Designing a minibinder for a fungal acyl-CoA N-acyltransferase

The site on this acyl-CoA N-acyltransferase from Didymosphaeriaceae poses a familiar chemical problem. Hydrophobic side chains lie along a helix, with charged residues and a polar loop around them, so a binder has to cover a greasy surface while compensating any polar groups it takes out of water.

The target sequence: MALKIEYTLREATEDDKKTLTIIELDAVALFKTIPELADLGESHASPDQLSTWLSNGRIYIAEDNGKAVGFVAAVTMDTTLYIAEISTIREYQGKGVGLTLIAAVLDWARELSAATGRKPRVSLTTYREITWNAPYYRKRGFREVEAETLGPKHVEKMNHDQGERNLVRPGYTRCCMLWEEQ

The starting design, a minibinder of 68 residues: HEFTQDEIIALLAPESSELTRRQRAERRRALREAIEQKRRTNANLADTLAEILEEIEREDAAADAAEQ

The predicted pose of the binder on its target:
């Protein structure tokens, strides 16, 4: 029986960029076990990309007794908060870090909703067929949607992922997902 | 010696204040070597490591000076 771990959350600053890179490099090593995705096993956000996410959104860090074990980056995009990256170090995968980080973004979406009068909405892009991707988010209340229904920035992101990031893979489909509170 | 991703992570993790002057120097040397190796296989990772090394160099210099 695994012990339940209670994580603390904090917002990252520019001083955290080395820590965020360490988390992401640990997390993406998992892709090396998937033949069609193995070339993504060293994928990470550049320091400039991290600064952009901090400027246009928030990065939440999850900690276990002061140890940074995961993060989520979310930015405003069209009418949603878009999850640009969510990463958990391998030692802590399957131990509730992702749920904690997602909950933080959902709470932020509710905060924005109170300020703007629009529904809380959180979106992301991911692989449909990978168990810890689209099926994982579906269990947490996300549903697959067409990027066009969310807006031009989401369409642009899907095109960018296919082109410049070269994320198209045989047998794997990129999809856009939405969580929305009524 | 080819650096694994786990070895690179281990080089990045310690704070300068947690290391001795010798350990700081050994880390900087190892990171420079890792960066050179990665330039051939993953230029983006090499660029990221180089930016982090610049930060580490500044932090190490401050820690070295404090220990005179």
């Amino acid at each position: 029986m695994a012990l339940k771990i209670e994580y603390t959350l904090r917002e990252a600053t520019e001083d955290d960029k080395k820590t965020l890179t360490i988390i992401e490099l640990d997390a993406v090593a998992l892709f090396k076990t998937i033949p069609e995705l193995a070339d993504l096993g060293e994928s990470h956000a550049s320091p400039d990309q991290l600064s952009t996410w901090l400027s246009n959104g928030r990065i939440y860090i999850a900690e276990d007794n002061g140890k940074a074990v995961g993060f989520v980056a979310a930015v405003t995009m069209d009418t949603t908060l878009y999850i640009a990256e969510i990463s958990t170090i391998r030692e802590y995968q399957g131990k509730g870090v992702g749920l904690t980080l997602i909950a933080a973004v959902l709470d932020w979406a509710r905060e924005l909703s109170a300020a703007t009068g629009r529904k809380p909405r959180v979106s992301l892009t991911t692989y449909r067929e990978i168990t810890w991707n689209a099926p994982y988010y579906r269990k947490r209340g996300f549903r697959e949607v067409e990027a066009e229904t969310l807006g031009p920035k989401h369409v642009e992101k899907m095109n960018h992922d296919q082109g410049e990031r070269n994320l198209v893979r045989p047998g794997y489909t990129r999809c856009c997902m939405l969580w929305e509170e009524q | 010696h080819e650096f694994t991703q786990d070895e690179i992570i281990a080089l990045l993790a310690p704070e300068s204040s947690e290391l001795t002057r010798r350990q700081r120097a050994e880390r900087r040397r190892a990171l420079r070597e890792a960066i050179e190796q990665k330039r051939r296989t993953n230029a983006n990772l090499a660029d990221t490591l180089a930016e982090i090394l610049e930060e580490i160099e500044r932090e190490d210099a401050a820690a070295d000076a404090a220990e005179q």

All structures and binding effects here are computed estimates that still await experimental testing.

At the start, the binder's first helix presented Gln5, Asp6, Ile9 and Leu12 to the target, and its third presented Leu45, Thr48, Glu51 and Ile52. Between them, Lys38 and Asn42 reached target Glu42. Each variant was made from, and compared with, the best design up to that point, which I call the reference. All substitutions were in the binder.

P14L+E15M was predicted to leave the binder holding the target far less tightly. Both positions lay in a loop, where Pro14 had no lasting contact and Glu15 only grazed target Lys18. The variant could not be placed reliably on the target. Such sparse contacts do not explain the loss, although removing a proline may have loosened the loop.

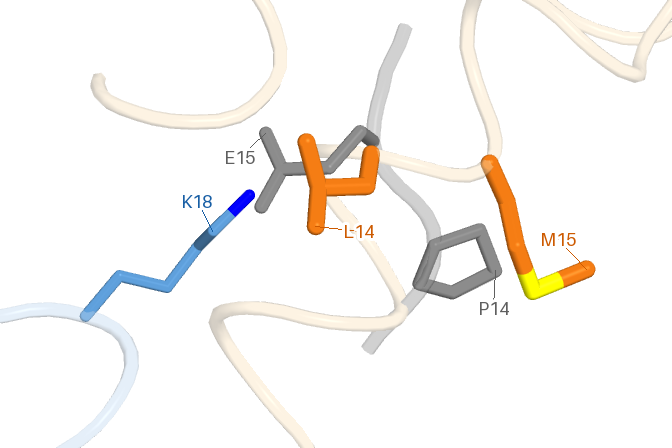
P14L+E15M overlaid on the reference pose near target Lys18, with old side chains in gray, new ones in orange and target residues in blue. Only one of the repeated predictions is pictured each time, with dashes for its possible hydrogen bonds; the description keeps to bonds found in a majority of the models.

Modified through Q5V+E51D, the binder held roughly steady in computed affinity, and the reference was kept. Gln5 had hydrogen-bonded to target Lys32 and the backbone of target Leu25 and Gly41, whereas valine simply rested against Leu25. Asp51 kept the packing on target Pro47 without Glu51's close approach to the like charge of target Asp48. A loss and a gain may have cancelled, but neither substitution was tested alone.

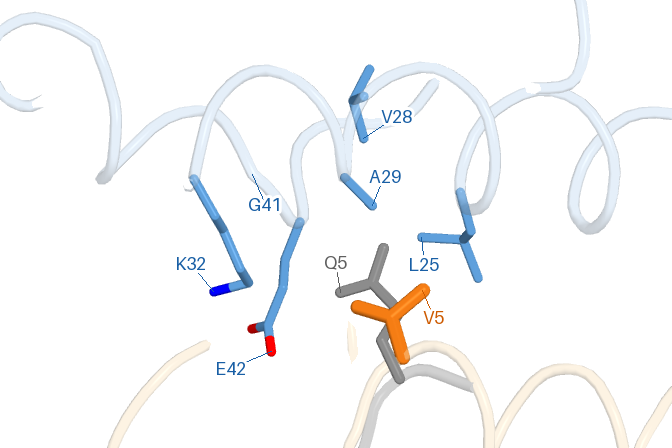
Q5V among target Leu25, Lys32 and Gly41.

In silico, the affinity of L12V+E51D declined relative to the reference. Val12 still met target Ile22, as leucine had, and Asp51 still met target Pro47, so the contacts offer no clear cause. Valine is shorter than leucine and less comfortable in a helix, which may have mattered.

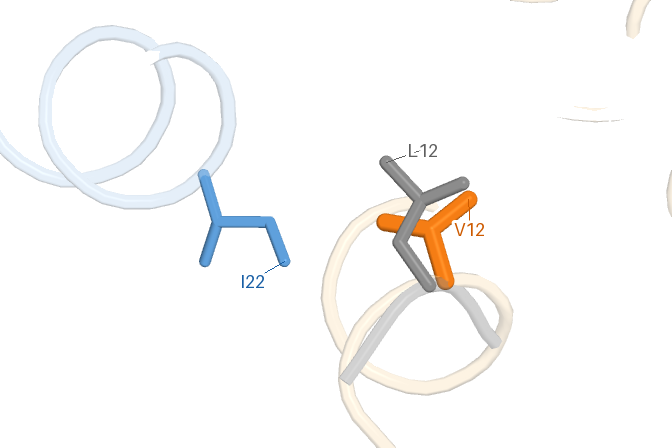
L12V beside target Ile22.

Next to the reference, D6S+L45M was predicted to bind far worse. Asp6 had formed a salt bridge with target Arg90, and Leu45 had nestled against target Leu25, Glu42 and His44. No dependable pose emerged. Serine lacks the charge and methionine has a different shape from leucine, so either could have been responsible.

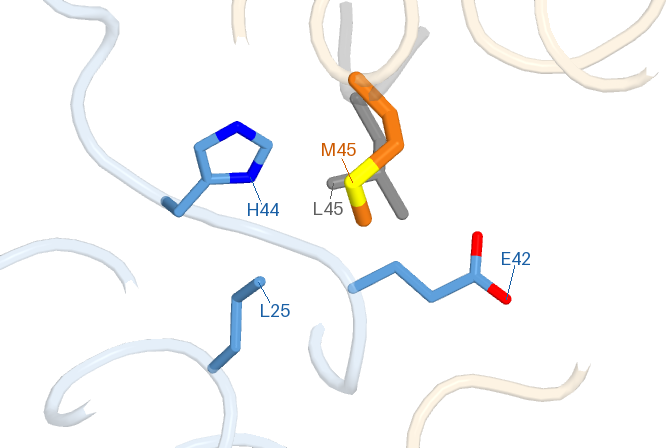
L45M with target Leu25, Glu42 and His44.

D6T+E59D probably left binding much weaker, according to the calculation. Thr6 only brushed target Arg90, and Asp59, in the third helix, gave up Glu59's faint contact with target Lys18. Binder Glu15 gained a salt bridge to Lys18, but that apparently could not make up for the one lost at Arg90.

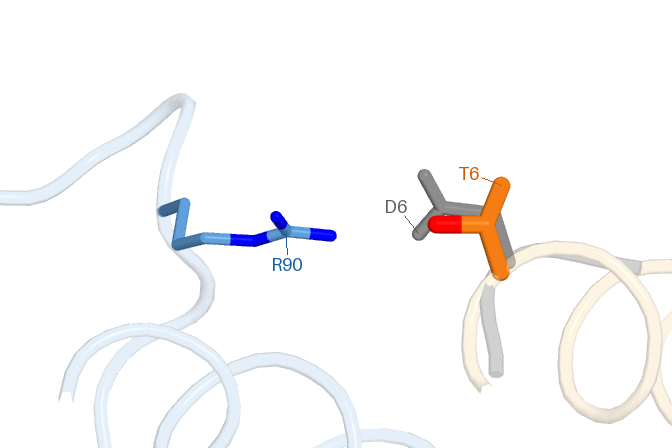
D6T facing target Arg90.

With D6E+I9R, the binder's modelled affinity fell steeply, and its position on the target became uncertain. Glutamate kept the charge that had paired with target Arg90, though on a longer arm. Arginine put a bulky cation where Ile9 had lain against target Leu25 and Asp26. Spoiled hydrophobic packing is a plausible cause, but this pair cannot show whether Glu6 alone would be tolerated.

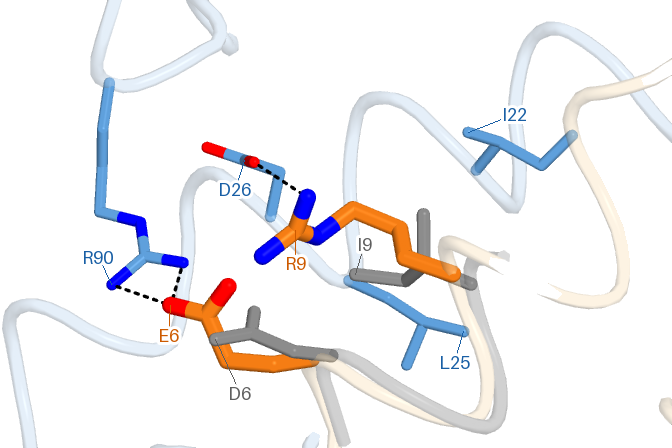
D6E+I9R with target Ile22, Leu25, Asp26 and Arg90.

In silico, the D6P variant's affinity dropped far below that of the reference. Pro6 made no persistent contact in place of the bridge to target Arg90, and binder Leu45 lost its packing on target Glu42. This single substitution pointed to position 6 itself, although proline could have distorted the first helix as well as removing the charge.

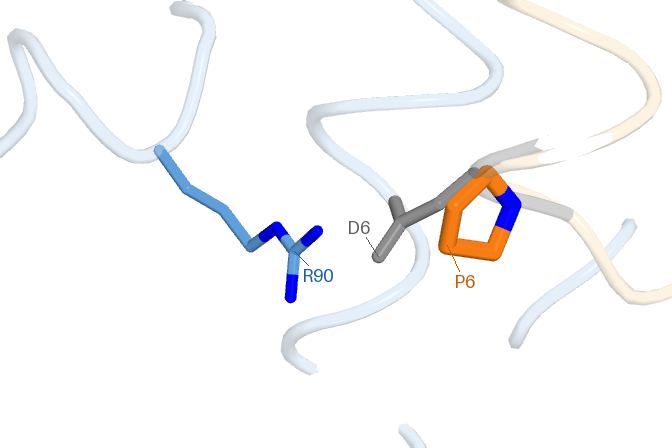
D6P near target Arg90.

Compared with the reference, D6A+E15M was expected to bind much worse. Ala6 had no stable contact with the target, while Met15 skimmed target Lys18 much as glutamate had. The backbone of binder Leu12 and Pro14 gained hydrogen bonds to Lys18. Since alanine suits a helix well, the missing bridge to target Arg90 seems the likelier explanation.

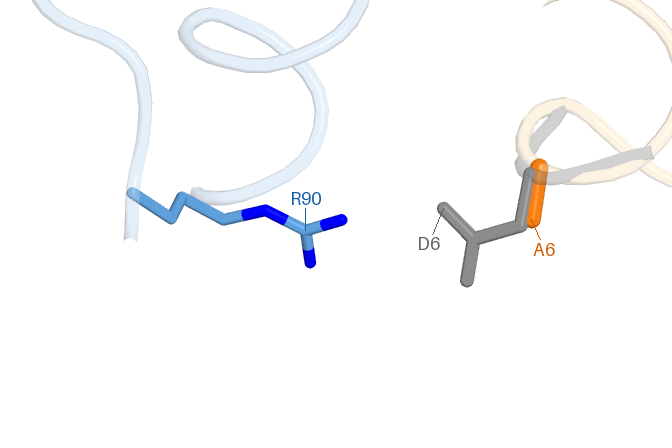
D6A opposite target Arg90.

N44S+I52L was predicted to leave the binder gripping the target more tightly, and it became the reference. At position 44 in the third helix, serine was as marginal to target His44 as asparagine had been. Leu52 kept isoleucine's partners, target Lys18 and Thr21, and binder Ile56 now also leaned on Lys18. Leucine branches farther from the backbone and favors helices, so it may have seated this helix better, though Ser44 could have contributed too.

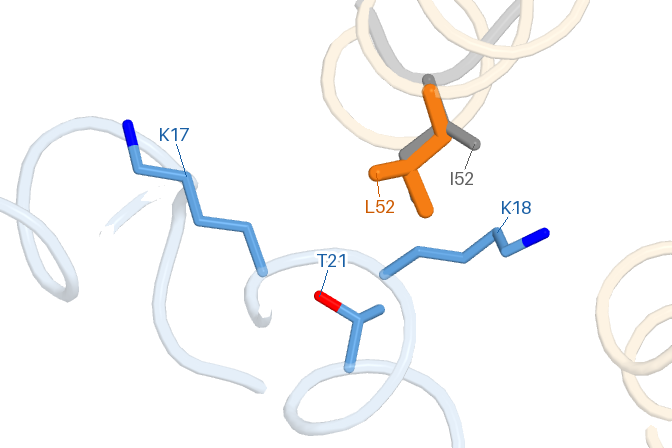
I52L beside target Lys17, Lys18 and Thr21.

When the binder was modified through L45H, its computed affinity fell sharply. Leu45 had fitted against target Leu25, Glu42 and His44, and with histidine there was no convincing bound arrangement. A flat, polar ring is probably a poor replacement for leucine there. The earlier variant containing Met45 was consistent with a demanding position, although it had also lost Asp6.

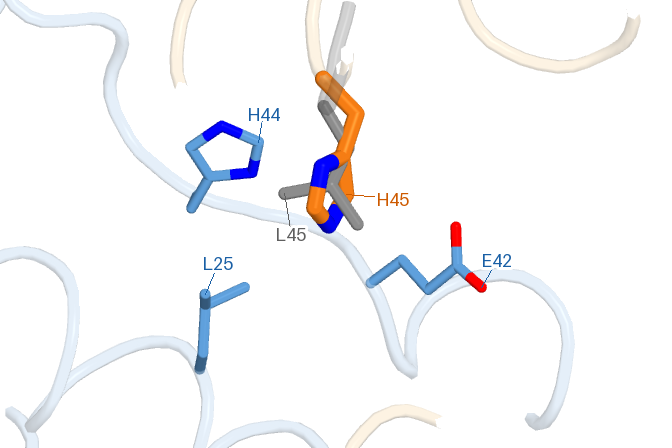
L45H among target Leu25, Glu42 and His44.

In silico, the affinity of D6Y+L12V declined greatly relative to the reference, and no reliable complex was obtained. Asp6 had paired with target Arg90, while Leu12 had covered target Ile22 and hydrogen-bonded through its backbone to target Lys18. Losing the acid probably hurt again, and valine may have added to the cost.

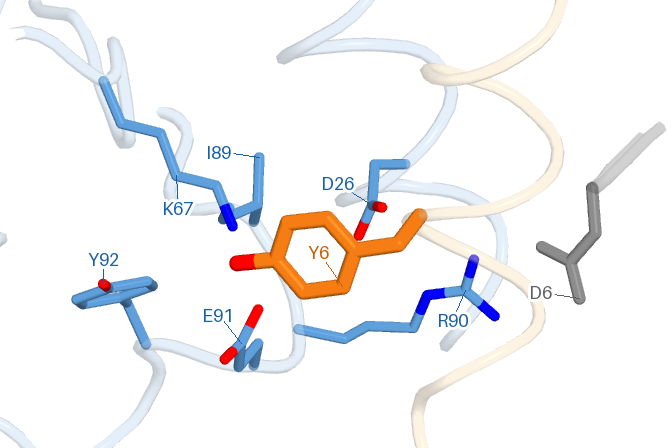
D6Y overlaid on the reference pose, near target Asp26, Arg90 and Tyr92.

Next to the reference, Q5N bound better in the model, and it was carried forward. Asn5 kept glutamine's hydrogen bonds to target Lys32 and the backbone of target Leu25 and Gly41, and added packing on target Ala29. Binder Ile9 gained contact with target Ile22, and binder Leu12 packed against target Lys18, while binder Ile56 lost its contact there. The shorter amide may have drawn the first helix closer while making the same bonds with less flexibility to give up.

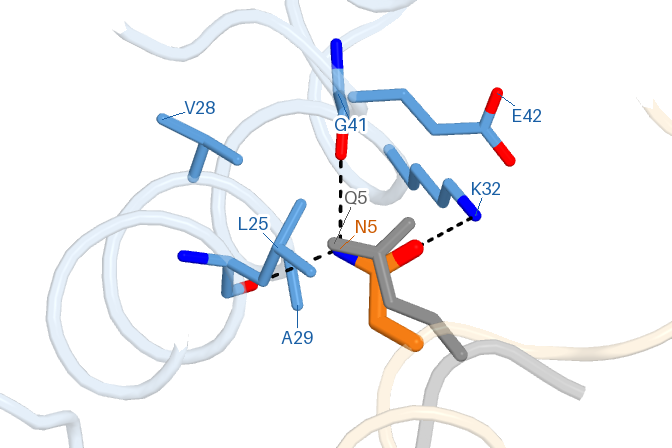
Q5N with target Leu25, Ala29, Lys32 and Gly41.

N5F probably left the binder far less tightly bound, going by the prediction. Phenylalanine spread over target Leu25, Val28, Gly41 and Glu42 but made none of asparagine's hydrogen bonds. Binder Ile9 also lost target Ile22, and binder Leu45 lost target Glu42. Added hydrophobic bulk was apparently no substitute for satisfying the polar groups here.

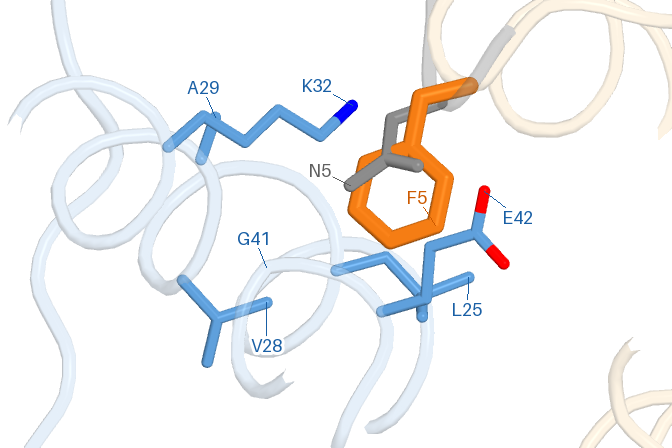
N5F against target Leu25, Val28, Gly41 and Glu42.

With N5I, the binder's predicted affinity also fell a long way, and the model gave no trustworthy pose. Isoleucine is closer to asparagine in size, but its side chain cannot hydrogen-bond to target Lys32 or the nearby backbone. That suggests the amide mattered, although the neutral result for Q5V+E51D, in an earlier background, warns against making it an absolute rule.

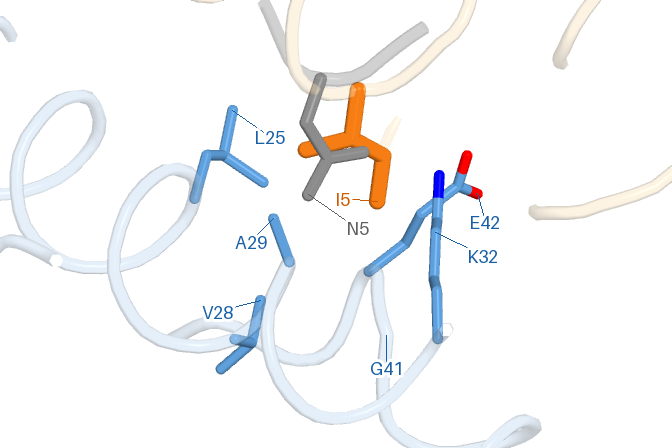
N5I overlaid on the reference pose beside target Leu25, Lys32 and Gly41.

In silico, the affinity of E51Y+E59D improved over the reference, and this variant took its place. Glu51 had touched target Pro47 while sitting near the negative charge of target Asp48. Tyr51 kept the Pro47 contact, removed that repulsion, and both packed against and hydrogen-bonded to target Lys17, as suits a ring tipped with a hydroxyl. Asp59 lost a slight contact with target Lys18, and binder Glu15 formed a salt bridge there, just as in D6T+E59D. Either substitution, or both, could have produced the gain.

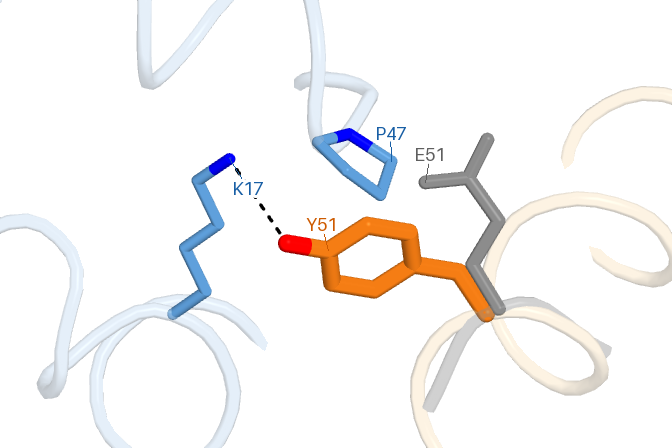
E51Y with target Lys17 and Pro47.

Set beside the reference, N5K was predicted to bind worse. Lys5 packed on target Leu25 and kept a hydrogen bond to the backbone of target Gly41, but it brought a positive charge near target Lys32, formerly a bonding partner. It also formed a salt bridge with target Glu42, while binder Lys38 lost its own and binder Asn42 shifted its hydrogen bond to the Glu42 backbone. Binder Ile9 lost target Ile22 as well. The new bridge seems mostly to have displaced existing interactions.

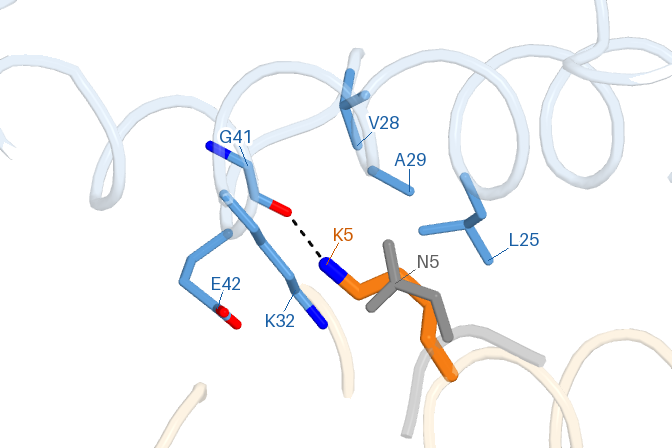
N5K among target Lys32, Gly41 and Glu42.

L12M+L52P was expected to leave the binder attached much more weakly. Met12 preserved leucine's contacts with target Lys18 and Ile22, whereas Pro52 kept target Lys18 but lost Thr21. Binder Tyr51 gained a hydrogen bond to the backbone of target Glu14, but binder Glu15 lost its salt bridge and binder Ile9 its packing on Ile22. Proline within the third helix is the natural suspect, though it was not tested separately.

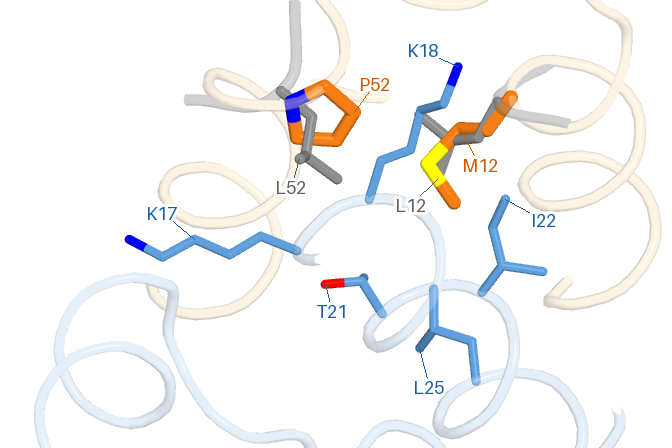
L12M+L52P along target Lys18, Thr21 and Ile22.

Altered through N5T+L52R, the binder lost a great deal of computed affinity and could not be positioned with confidence. Threonine may have been too short to span target Leu25, Lys32 and Gly41 as asparagine did. Arginine put a positive charge where Leu52 had rested on target Lys18 and Thr21, which could have caused repulsion. The two effects cannot be separated.

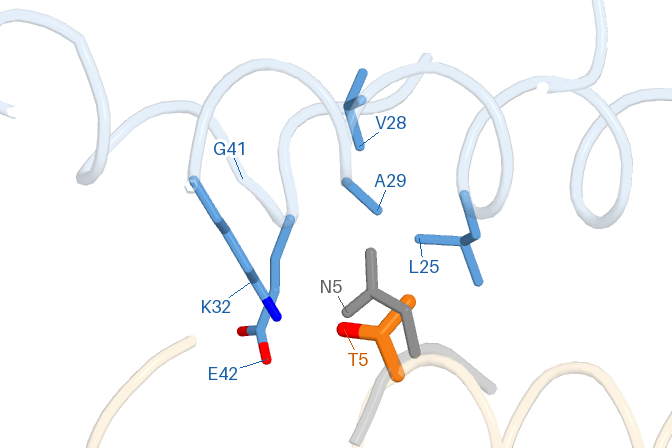
N5T overlaid on the reference pose near target Leu25, Lys32 and Gly41.

The best design overall carried Q5N+N44S+E51Y+I52L+E59D. It was predicted to bind far better than the starting design, with a confidently modelled interface.

Its sequence: HEFTNDEIIALLAPESSELTRRQRAERRRALREAIEQKRRTNASLADTLAYLLEEIERDDAAADAAEQ

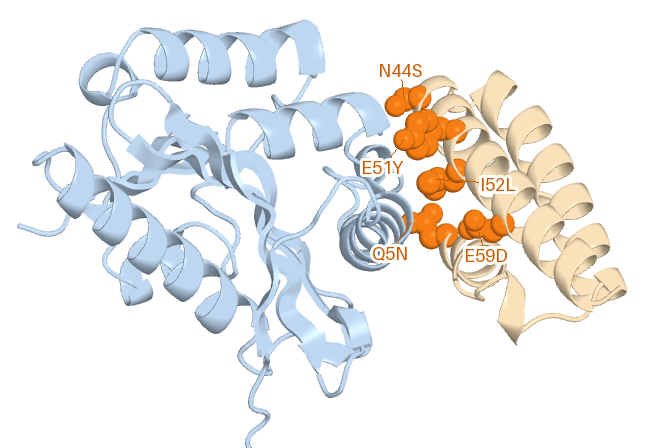
The whole final complex, with the target in pale blue, the binder in pale orange and side chains that differ from the start as orange spheres.

For this target, the predictions favored an aliphatic center with well-matched polar groups around it. Binder Ile9, Leu12, Leu45 and Leu52 covered the target surface around Thr21, Ile22 and Leu25. At binder position 5, a short neutral amide did best, reaching target Lys32 and the nearby backbone. At position 6, aspartate paired with target Arg90, and every variant that replaced it fared far worse. The favored design also set Tyr51 against target Lys17 and Pro47, Glu15 against target Lys18, Lys38 and Asn42 against target Glu42, and Thr48 against target His44, although none of these was tested alone.

The predictions argued most directly against phenylalanine, isoleucine or lysine at binder position 5, proline at 6 and histidine at 45. From paired substitutions, and so with less certainty, they also discouraged other replacements of Asp6, arginine at 9 or 52, valine at 12, proline at 52, and changing loop residues Pro14 and Glu15 together.